Our starting design is an antibody Fv, modelled against a mostly helical patch of a barrier-to-autointegration factor-like protein from Protostomia.

The target sequence: MSTTSQKRRNFVSEPMGNKHVSTLPGIGEALGERLERRGYDKASKLLGEFLVHNKDKTLFTETLQKNCGANRKQASDCYDALKDWSDAFL

The starting Fv: VH: EVQLVQSGAEVKKPGESLKISCKGSGYAFYKYATAWVRQMPGKGLEWMGMIELGLDYTRYSPSFQGQVTISADKSITTAYLQWSSLKASDTAMYYCARHDTENLRGLDYWGQGTLVTVSS VL: DIVMTQTPLSSPVTLGQPASISCRSSQSVVKHNGENRLSWLQQRPGQPPRLLIYKASNRFSGVPDRFSGSGAGTDFTLKISRVEAEDVGVYYCMQDKQLPYTFGGGTKVEIK

Folding the sequences together gives this model.
């Protein structure tokens, strides 16, 4: 059933390219709009934040919550997808 | 009921400071942004910038960057538009409007406007 | 910046007849998910603007069905099927696809 699991599988299974930020698990259209307004229109830009924080889950999720108001689960889902993608491709 | 109520009309001289307000009610402030829109006499609408009330995050149109300050007081769900030194060319109607960042419906609710008159 | 160009500047219309207003953007206002981030606003004389249409074609709550929006990409139209006296005012298109958000120059609808 999990569309969140399918979204994560879809995201982590291929190169990131120029995918919109809302393709990340945990990031729907409303949160994606908030992130866009703050300059994070692409998933790769959130990957940049993830890497700047040395993949620290707490720092990344706190930054995401501050930048777009993501709740704890949304921020964690986004982090986990970035981590899985990073483990597979970097 | 969603309402945006603005402060009253202002008559000012050039060089004076001014801060006008926009109080939102009937909605969850942290989920929405408040935009400011200028309408010069007999002219169209100009988007000046916006603030997300719950995030205290502000963006300006390039034409207005450095010309005004947009701010908010989270405790009273109020946004502000502020000039440190008014010019005669600032004479205009100023509207606040809610930007629907939840259902993405643009500027869905508007304040009544604040007329600012700056006379030399 | 996305420039929004409206035509005509003025649209005098006989009461009960249709009016049609065009808005063209200098760049696509389509979001990655296919949505057209184009709104239509009405400003009656002496009143603040109010939202009529969002995402090109969706009527906002309380807006009469004589108002309809159409178009995609860079070309959009607002139609009023039968103009009523209370429809007098200035109509603006607005894009919220990307910052800074921008308005068209406005189209005045008046009864001739």
């Amino acid at each position: 059933m999990s569309t969140t699991s399918q979204k994560r599988r879809n995201f982590v299974s291929e190169p990131m390219g120029n995918k919109h930020v809302s393709t990340l698990p945990g990031i729907g259209e409303a949160l994606g709009e908030r992130l866009e307004r703050r300059g994070y229109d692409k998933a790769s830009k959130l990957l940049g934040e993830f890497l700047v924080h040395n993949k620290d889950k707490t720092l990344f999720t706190e930054t995401l919550q501050k930048n777009c108001g993501a709740n704890r689960k949304q921020a964690s889902d986004c982090y986990d997808a970035l981590k899985d993608w990073s483990d597979a491709f970097l | 009921e969603v309402q945006l109520v603005q402060s009253g009309a202002e008559v000012k001289k050039p060089g004076e400071s001014l801060k006008i307000s926009c109080k939102g009610s009937g909605y969850a402030f942290y989920k929405y942004a408040t935009a400011w829109v200028r309408q010069m006499p007999g002219k169209g609408l100009e988007w000046m910038g916006m603030i997300e009330l719950g995030l205290d995050y502000t963006r300006y149109s390039p034409s207005f960057q450095g010309q005004v300050t947009i701010s908010a007081d989270k405790s009273i769900t109020t946004a502000y538009l502020q000039w440190s030194s008014l010019k005669a060319s600032d004479t205009a109607m100023y509207y606040c409007a809610r930007h629907d960042t939840e259902n993405l419906r643009g500027l869905d609710y508007w304040g009544q406007g604040t007329l600012v008159t700056v006379s030399s | 910046d996305i420039v929004m160009t409206q035509t005509p500047l003025s649209s005098p219309v006989t009461l009960g007849q249709p009016a049609s207003i065009s808005c063209r953007s200098s760049q696509s206002v389509v979001k990655h998910n296919g949505e057209n981030r184009l709104s239509w606003l009405q400003q009656r004389p002496g009143q603040p603007p109010r939202l009529l249409i969002y995402k090109a074609s969706n009527r906002f709550s309380g807006v009469p069905d004589r108002f309809s929006g159409s178009g995609a990409g860079t070309d959009f139209t607002l139609k009023i099927s039968r103009v009523e006296a209370e429809d007098v005012g200035v109509y603006y298109c607005m894009q919220d696809k990307q910052l800074p958000y921008t308005f068209g120059g406005g189209t005045k609808v008046e009864i001739k």

Binder residues carry H: or L: for the heavy or light chain, target residues have no prefix, and numbering is sequential along each chain.

The heavy chain faces arginines. H:Glu52 pairs with Arg37, H:Glu102 pairs with Arg34, and H:Tyr57 lies against Arg37 and Arg38. The light chain meets acidic residues, with L:Lys31 bridging to Glu33 and Glu36 and L:Arg37 to Glu33, while L:His32 hydrogen-bonds to His20 and Ser22.

We judge each variant against the parent, the best design so far. Every structure is computed, and every effect comes from comparing predicted interfaces, without measurement.

With leucine in place of H:Tyr32 and valine in place of H:His99, the predicted grip is far tighter. Neither position holds the target steadily, before or after. However, H:Glu52 gains a salt bridge and H:Thr101 a hydrogen bond to Arg34, while H:Tyr57 and H:Arg59 release Arg37's backbone. Perhaps the smaller side chains let the loops resettle. This becomes the parent.

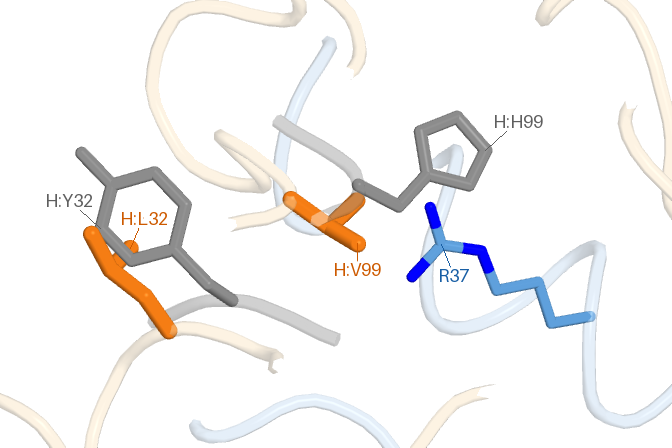
Valine in place of H:His99 and leucine in place of H:Tyr32, with Arg37; old side chains are gray, new ones orange and target residues blue. Throughout, dashed lines are the polar contacts of just the one model drawn; some don't hold up in repeat predictions, and the text doesn't count them.

According to the model, valine in place of H:Tyr57 with tyrosine in place of L:His32 greatly decreases binding. The parent's tyrosine rests on Arg37, and its histidine bonds to His20 and Glu29. No reliable pose emerges, so we cannot see what the replacements do.

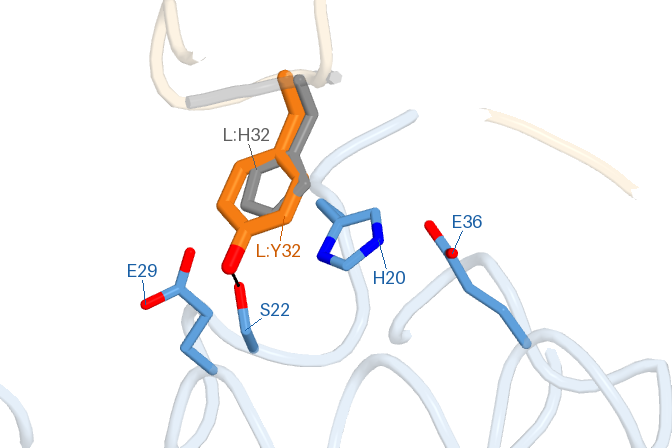
Tyrosine in place of L:His32, with His20, Ser22 and Glu29.

With isoleucine in place of H:Thr58 and glutamine in place of L:Leu99, predicted binding improves. The leucine's contact with Arg37 disappears and neither new residue steadily touches the target, so the contacts leave the gain unexplained. Both mutations carry forward.

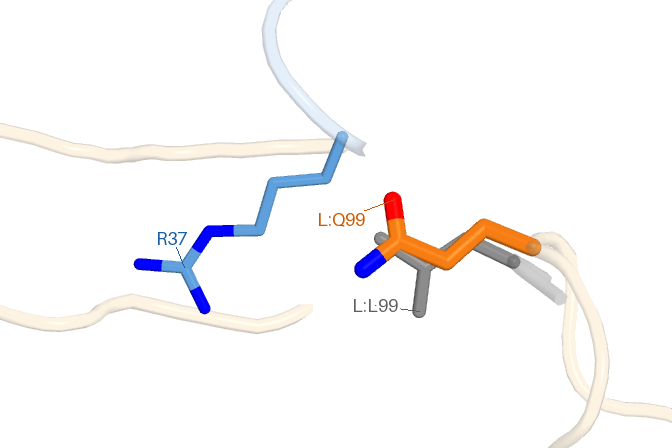
Glutamine in place of L:Leu99, with Arg37.

Put leucine in place of L:His32, tyrosine in place of L:Arg37 and tryptophan in place of L:Gln99, and the target is expected to find a far looser partner. The pose is uncertain, but leucine cannot supply histidine's hydrogen bonds, and tyrosine lacks the charge that pairs with Glu33.

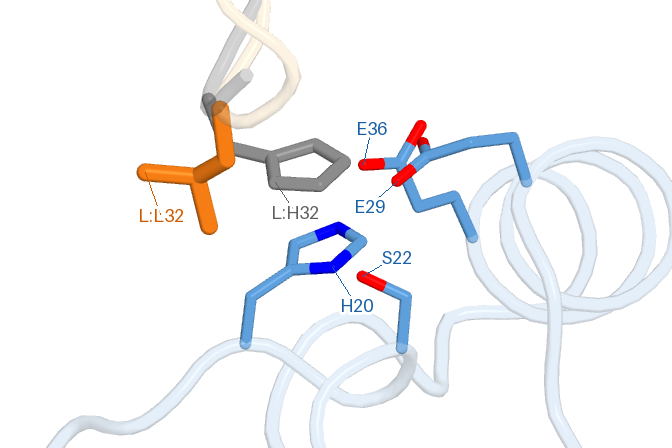
Leucine in place of L:His32, overlaid on the parent's pose, with His20, Ser22 and Glu29.

Serine in place of H:Tyr57 with glutamine in place of L:His32 seems strongly unfavorable to predicted binding. The short serine loses the ring's contacts with Arg37 and Arg38. Glutamine still touches His20, but the hydrogen bonds to His20 and Glu29 are gone.

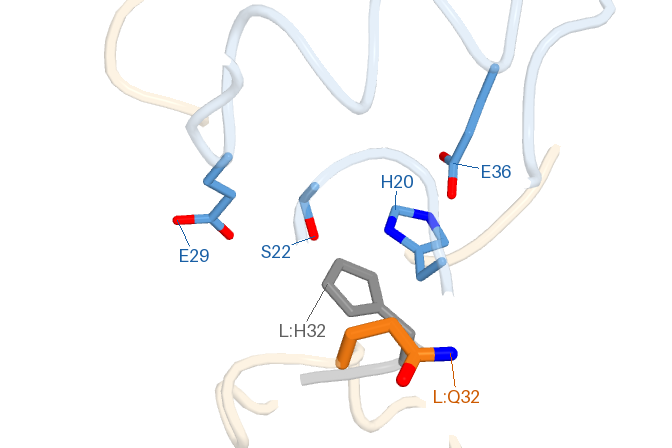
Glutamine in place of L:His32, with His20, Ser22 and Glu29.

With proline in place of H:Leu53, glutamine in place of H:Asp56 and glycine in place of H:Arg59, the modelled grip is tighter. These positions at most graze the target, before or after. Elsewhere, H:Lys31 gains a backbone hydrogen bond to Arg34, H:Glu52 settles against Arg37 and L:Lys31 against Glu33, though L:Asn33 loses its bond to Glu29. A reshaped loop may help, as may less positive charge near Arg37. This is our new parent.

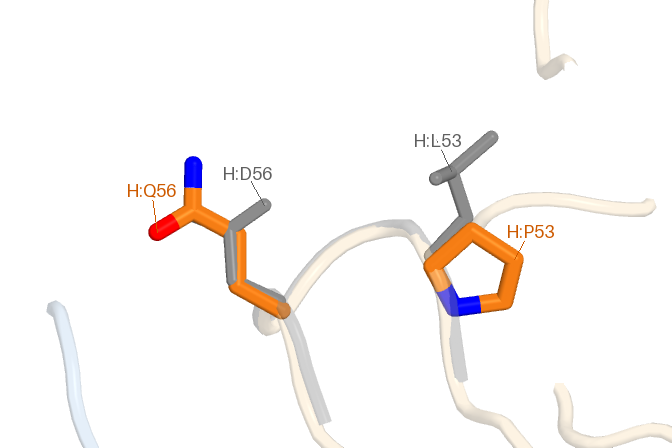
Glutamine in place of H:Asp56 and proline in place of H:Leu53.

In the model, glutamine in place of H:Tyr57, proline in place of H:Glu102 and asparagine in place of L:His32 sharply decrease binding. Glutamine still lies against Arg37 and Arg38, but proline forfeits the salt bridge to Arg34, which also loses its bond from H:Thr101. Asparagine bonds to His20 instead of Ser22 and Glu29, the histidine's partners in this parent.

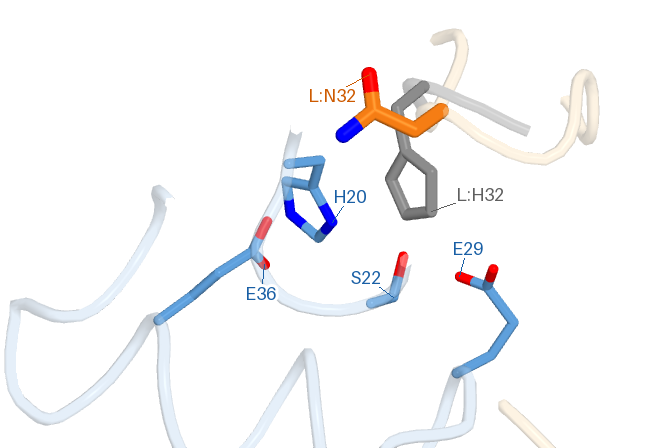
Asparagine in place of L:His32, with His20, Ser22 and Glu29.

With tryptophan in place of H:Tyr57 and tyrosine in place of L:His32, computed binding deteriorates. Tryptophan preserves the contacts with Arg37 and Arg38, and tyrosine keeps the bond to Ser22 but drops the one to Glu29. L:Glu35 also comes close to Glu29, where like charges may repel.

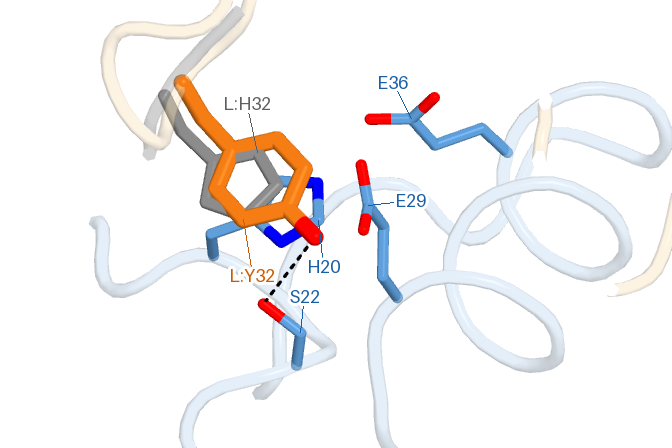
Tyrosine in place of L:His32, with His20, Ser22 and Glu29.

Engineer lysine in place of H:Glu52 and alanine in place of H:Tyr57, and the Fv is predicted to be a much looser partner. There is no dependable pose to inspect. Plausibly, Arg34 and Arg37 repel a lysine where they attract the glutamate, and alanine offers little surface to lean on.

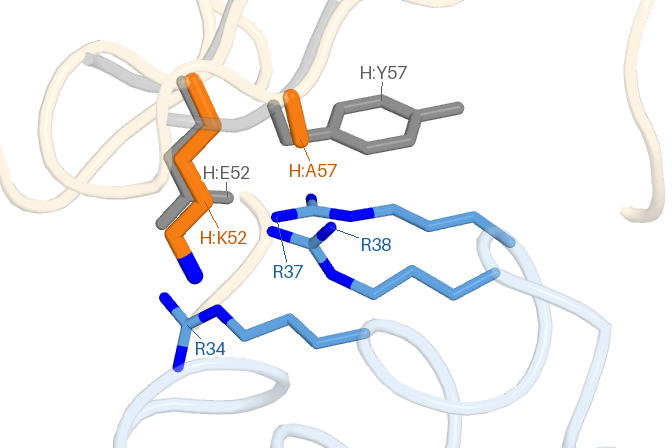
Lysine in place of H:Glu52 and alanine in place of H:Tyr57, overlaid on the parent's pose, with Arg34, Arg37 and Arg38.

Histidine in place of H:Leu104 with tyrosine in place of L:His32 appears very unfavorable to modelled binding. The leucine nestles against Glu29, Ala30 and Glu33. A polar ring may fit there poorly, though the model cannot place this variant with confidence.

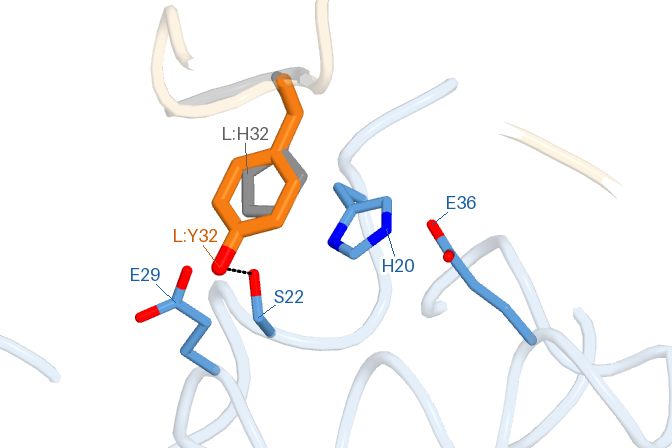
Tyrosine in place of L:His32, with His20, Ser22 and Glu29.

With tyrosine in place of H:Thr101 and asparagine in place of L:His32, the predicted grip is looser. Tyrosine spreads over Glu33, Arg34 and Arg37, exchanging threonine's bond to Arg34 for one to Arg37. Asparagine bonds to His20 and Ser22 but misses Glu29, which L:Glu35 again approaches. Broader contact at one position need not improve the whole.

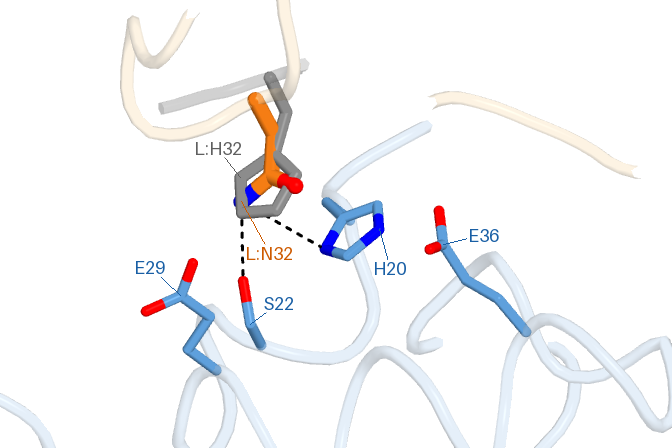
Asparagine in place of L:His32, with His20, Ser22 and Glu29.

According to the model, tryptophan in place of H:Glu102 with lysine in place of L:His32 greatly reduces binding. No trustworthy pose results. Arg34 loses an acidic partner and His20 a neighboring ring, and either loss could matter.

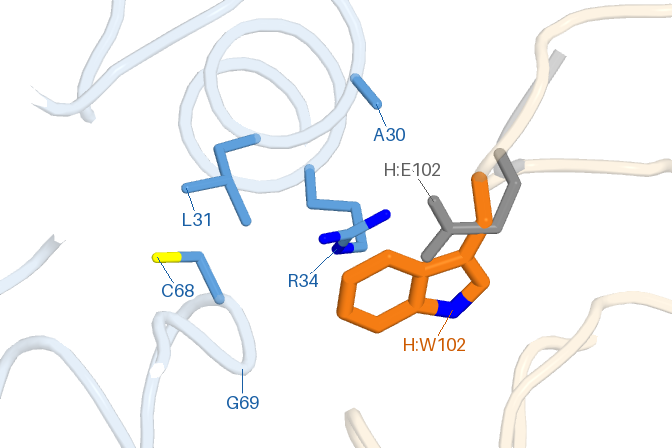
Tryptophan in place of H:Glu102, with Ala30, Arg34 and Cys68.

With tyrosine in place of H:Glu52, tryptophan in place of H:Tyr57 and threonine in place of L:His32, predicted binding deteriorates sharply. The new contacts are unresolved, but neutral tyrosine cannot reproduce the glutamate's salt bridges to Arg34 and Arg37, which probably contributes.

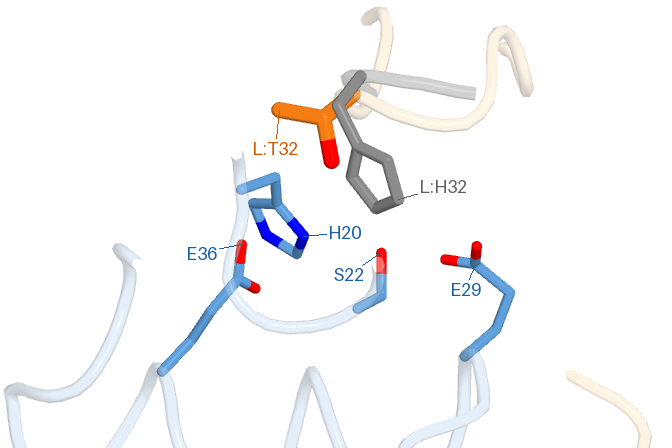
Threonine in place of L:His32, overlaid on the parent's pose, with His20, Ser22 and Glu29.

Given threonine in place of H:Tyr57 and tryptophan in place of L:His32, the target is expected to find a far looser partner. Threonine touches Arg38 but loses Arg37. Tryptophan covers His20, Ser22 and Glu29 without hydrogen bonding, suggesting that bulk is a poor substitute here.

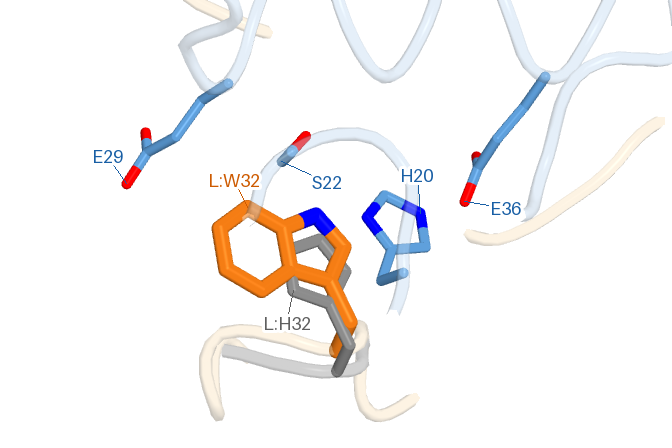
Tryptophan in place of L:His32, with His20, Ser22 and Glu29.

Tyrosine in place of L:Asn33 with histidine in place of L:Arg37 seems highly unfavorable to computed binding. Tyrosine stays against Glu29, bonds to its backbone and reaches Ser22, while L:Lys55 gains a salt bridge to Glu29. But the shorter, mostly neutral histidine gives up the bridge to Glu33, and L:His32 loses its bond to Ser22. Those losses may outweigh the gains.

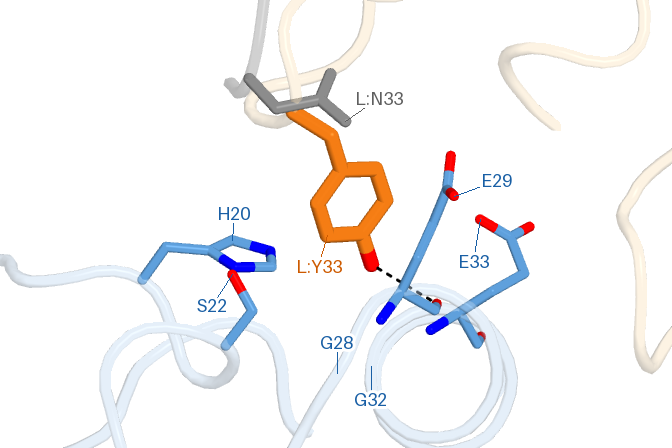
Tyrosine in place of L:Asn33, with Ser22, Glu29 and Glu33.

With aspartate in place of H:Tyr57, arginine in place of H:Asn103 and tryptophan in place of L:His32, the modelled grip is far looser. Aspartate trades the ring's packing for a salt bridge to Arg37, and the arginine, like its predecessor, makes no lasting contact. Tryptophan bonds to His20 rather than Ser22 and Glu29. The added charge pair apparently cannot compensate.

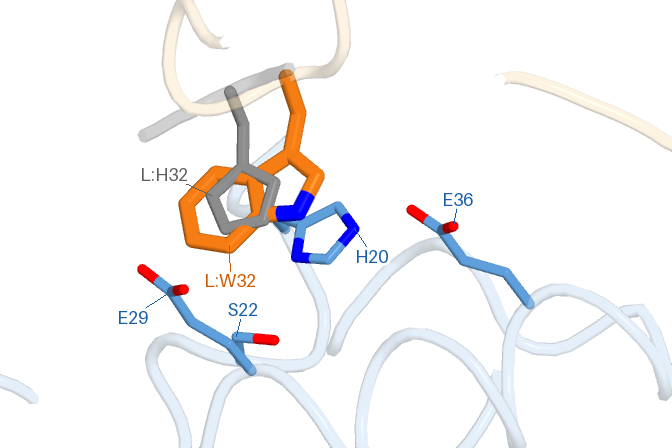
Tryptophan in place of L:His32, with His20, Ser22 and Glu29.

In the model, phenylalanine in place of H:Leu55 with tyrosine in place of L:His32 decreases binding steeply. Phenylalanine retains leucine's contacts with Arg34, Arg38 and Cys68 and adds Gly69. Yet Arg34 loses its bonds from H:Lys31 and H:Thr101, possibly through crowding, and the tyrosine makes none of histidine's hydrogen bonds.

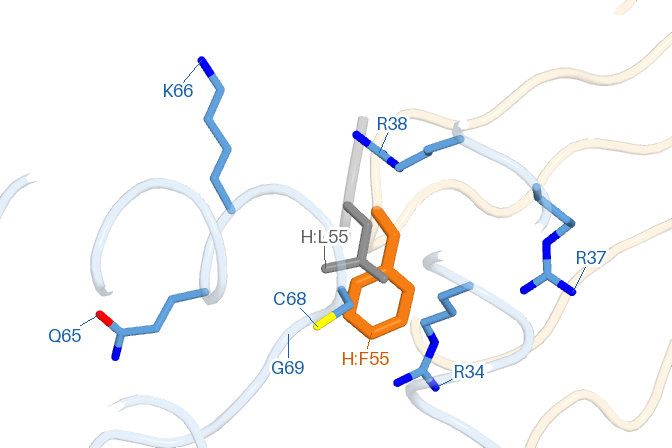
Phenylalanine in place of H:Leu55, with Arg34, Arg38, Cys68 and Gly69.

With tryptophan in place of H:Glu52 and arginine in place of L:Asn33, predicted binding deteriorates greatly. Arginine might suit Glu29, which the asparagine touches, but tryptophan removes the charge that pairs with Arg34 and Arg37. Without a reliable pose, that explanation stays tentative.

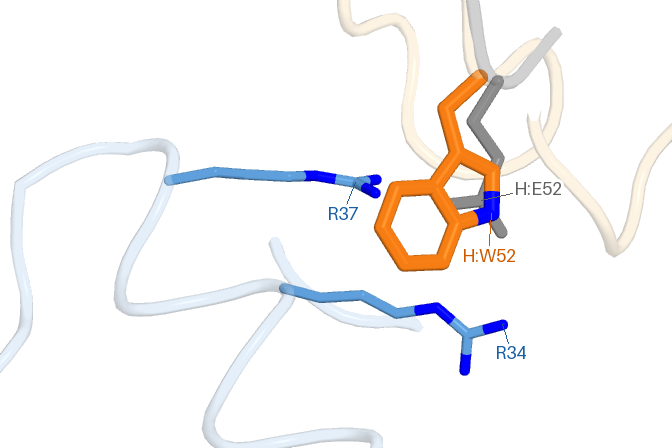
Tryptophan in place of H:Glu52, overlaid on the parent's pose, with Arg34 and Arg37.

The best design overall is therefore the sixth variant, predicted to bind far better than the start. It carries H:Leu32, H:Pro53, H:Gln56, H:Ile58, H:Gly59, H:Val99 and L:Gln99, and its interface is modelled with confidence.

Its sequence: VH: EVQLVQSGAEVKKPGESLKISCKGSGYAFYKLATAWVRQMPGKGLEWMGMIEPGLQYIGYSPSFQGQVTISADKSITTAYLQWSSLKASDTAMYYCARVDTENLRGLDYWGQGTLVTVSS VL: DIVMTQTPLSSPVTLGQPASISCRSSQSVVKHNGENRLSWLQQRPGQPPRLLIYKASNRFSGVPDRFSGSGAGTDFTLKISRVEAEDVGVYYCMQDKQQPYTFGGGTKVEIK

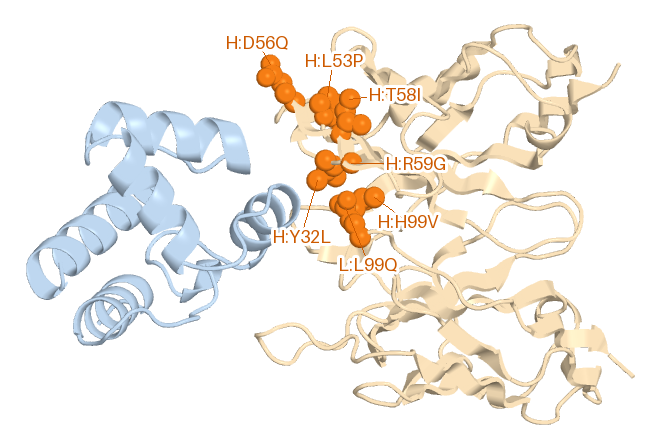
The final complex, with the target pale blue, the binder pale orange and side chains that differ from the start as orange spheres.

So what does this target want? On its basic side, the predictions favor acids at H:Glu52 and H:Glu102, a small hydrogen-bonding residue at H:Thr101, and an aromatic ring at H:Tyr57 against Arg37 and Arg38. On its acidic side, they favor positive charges at L:Lys31 and L:Arg37, with the compact, polar ring of L:His32 among His20, Ser22 and Glu29. H:Leu55 and H:Leu104 supply moderate hydrophobic packing.

The predictions argue against removing those charges, shrinking H:Tyr57, or trading hydrogen bonds for bulk. Since mutations always arrive together, no single one earns the credit or blame. The predicted gains come from keeping the main contacting side chains and changing residues around them.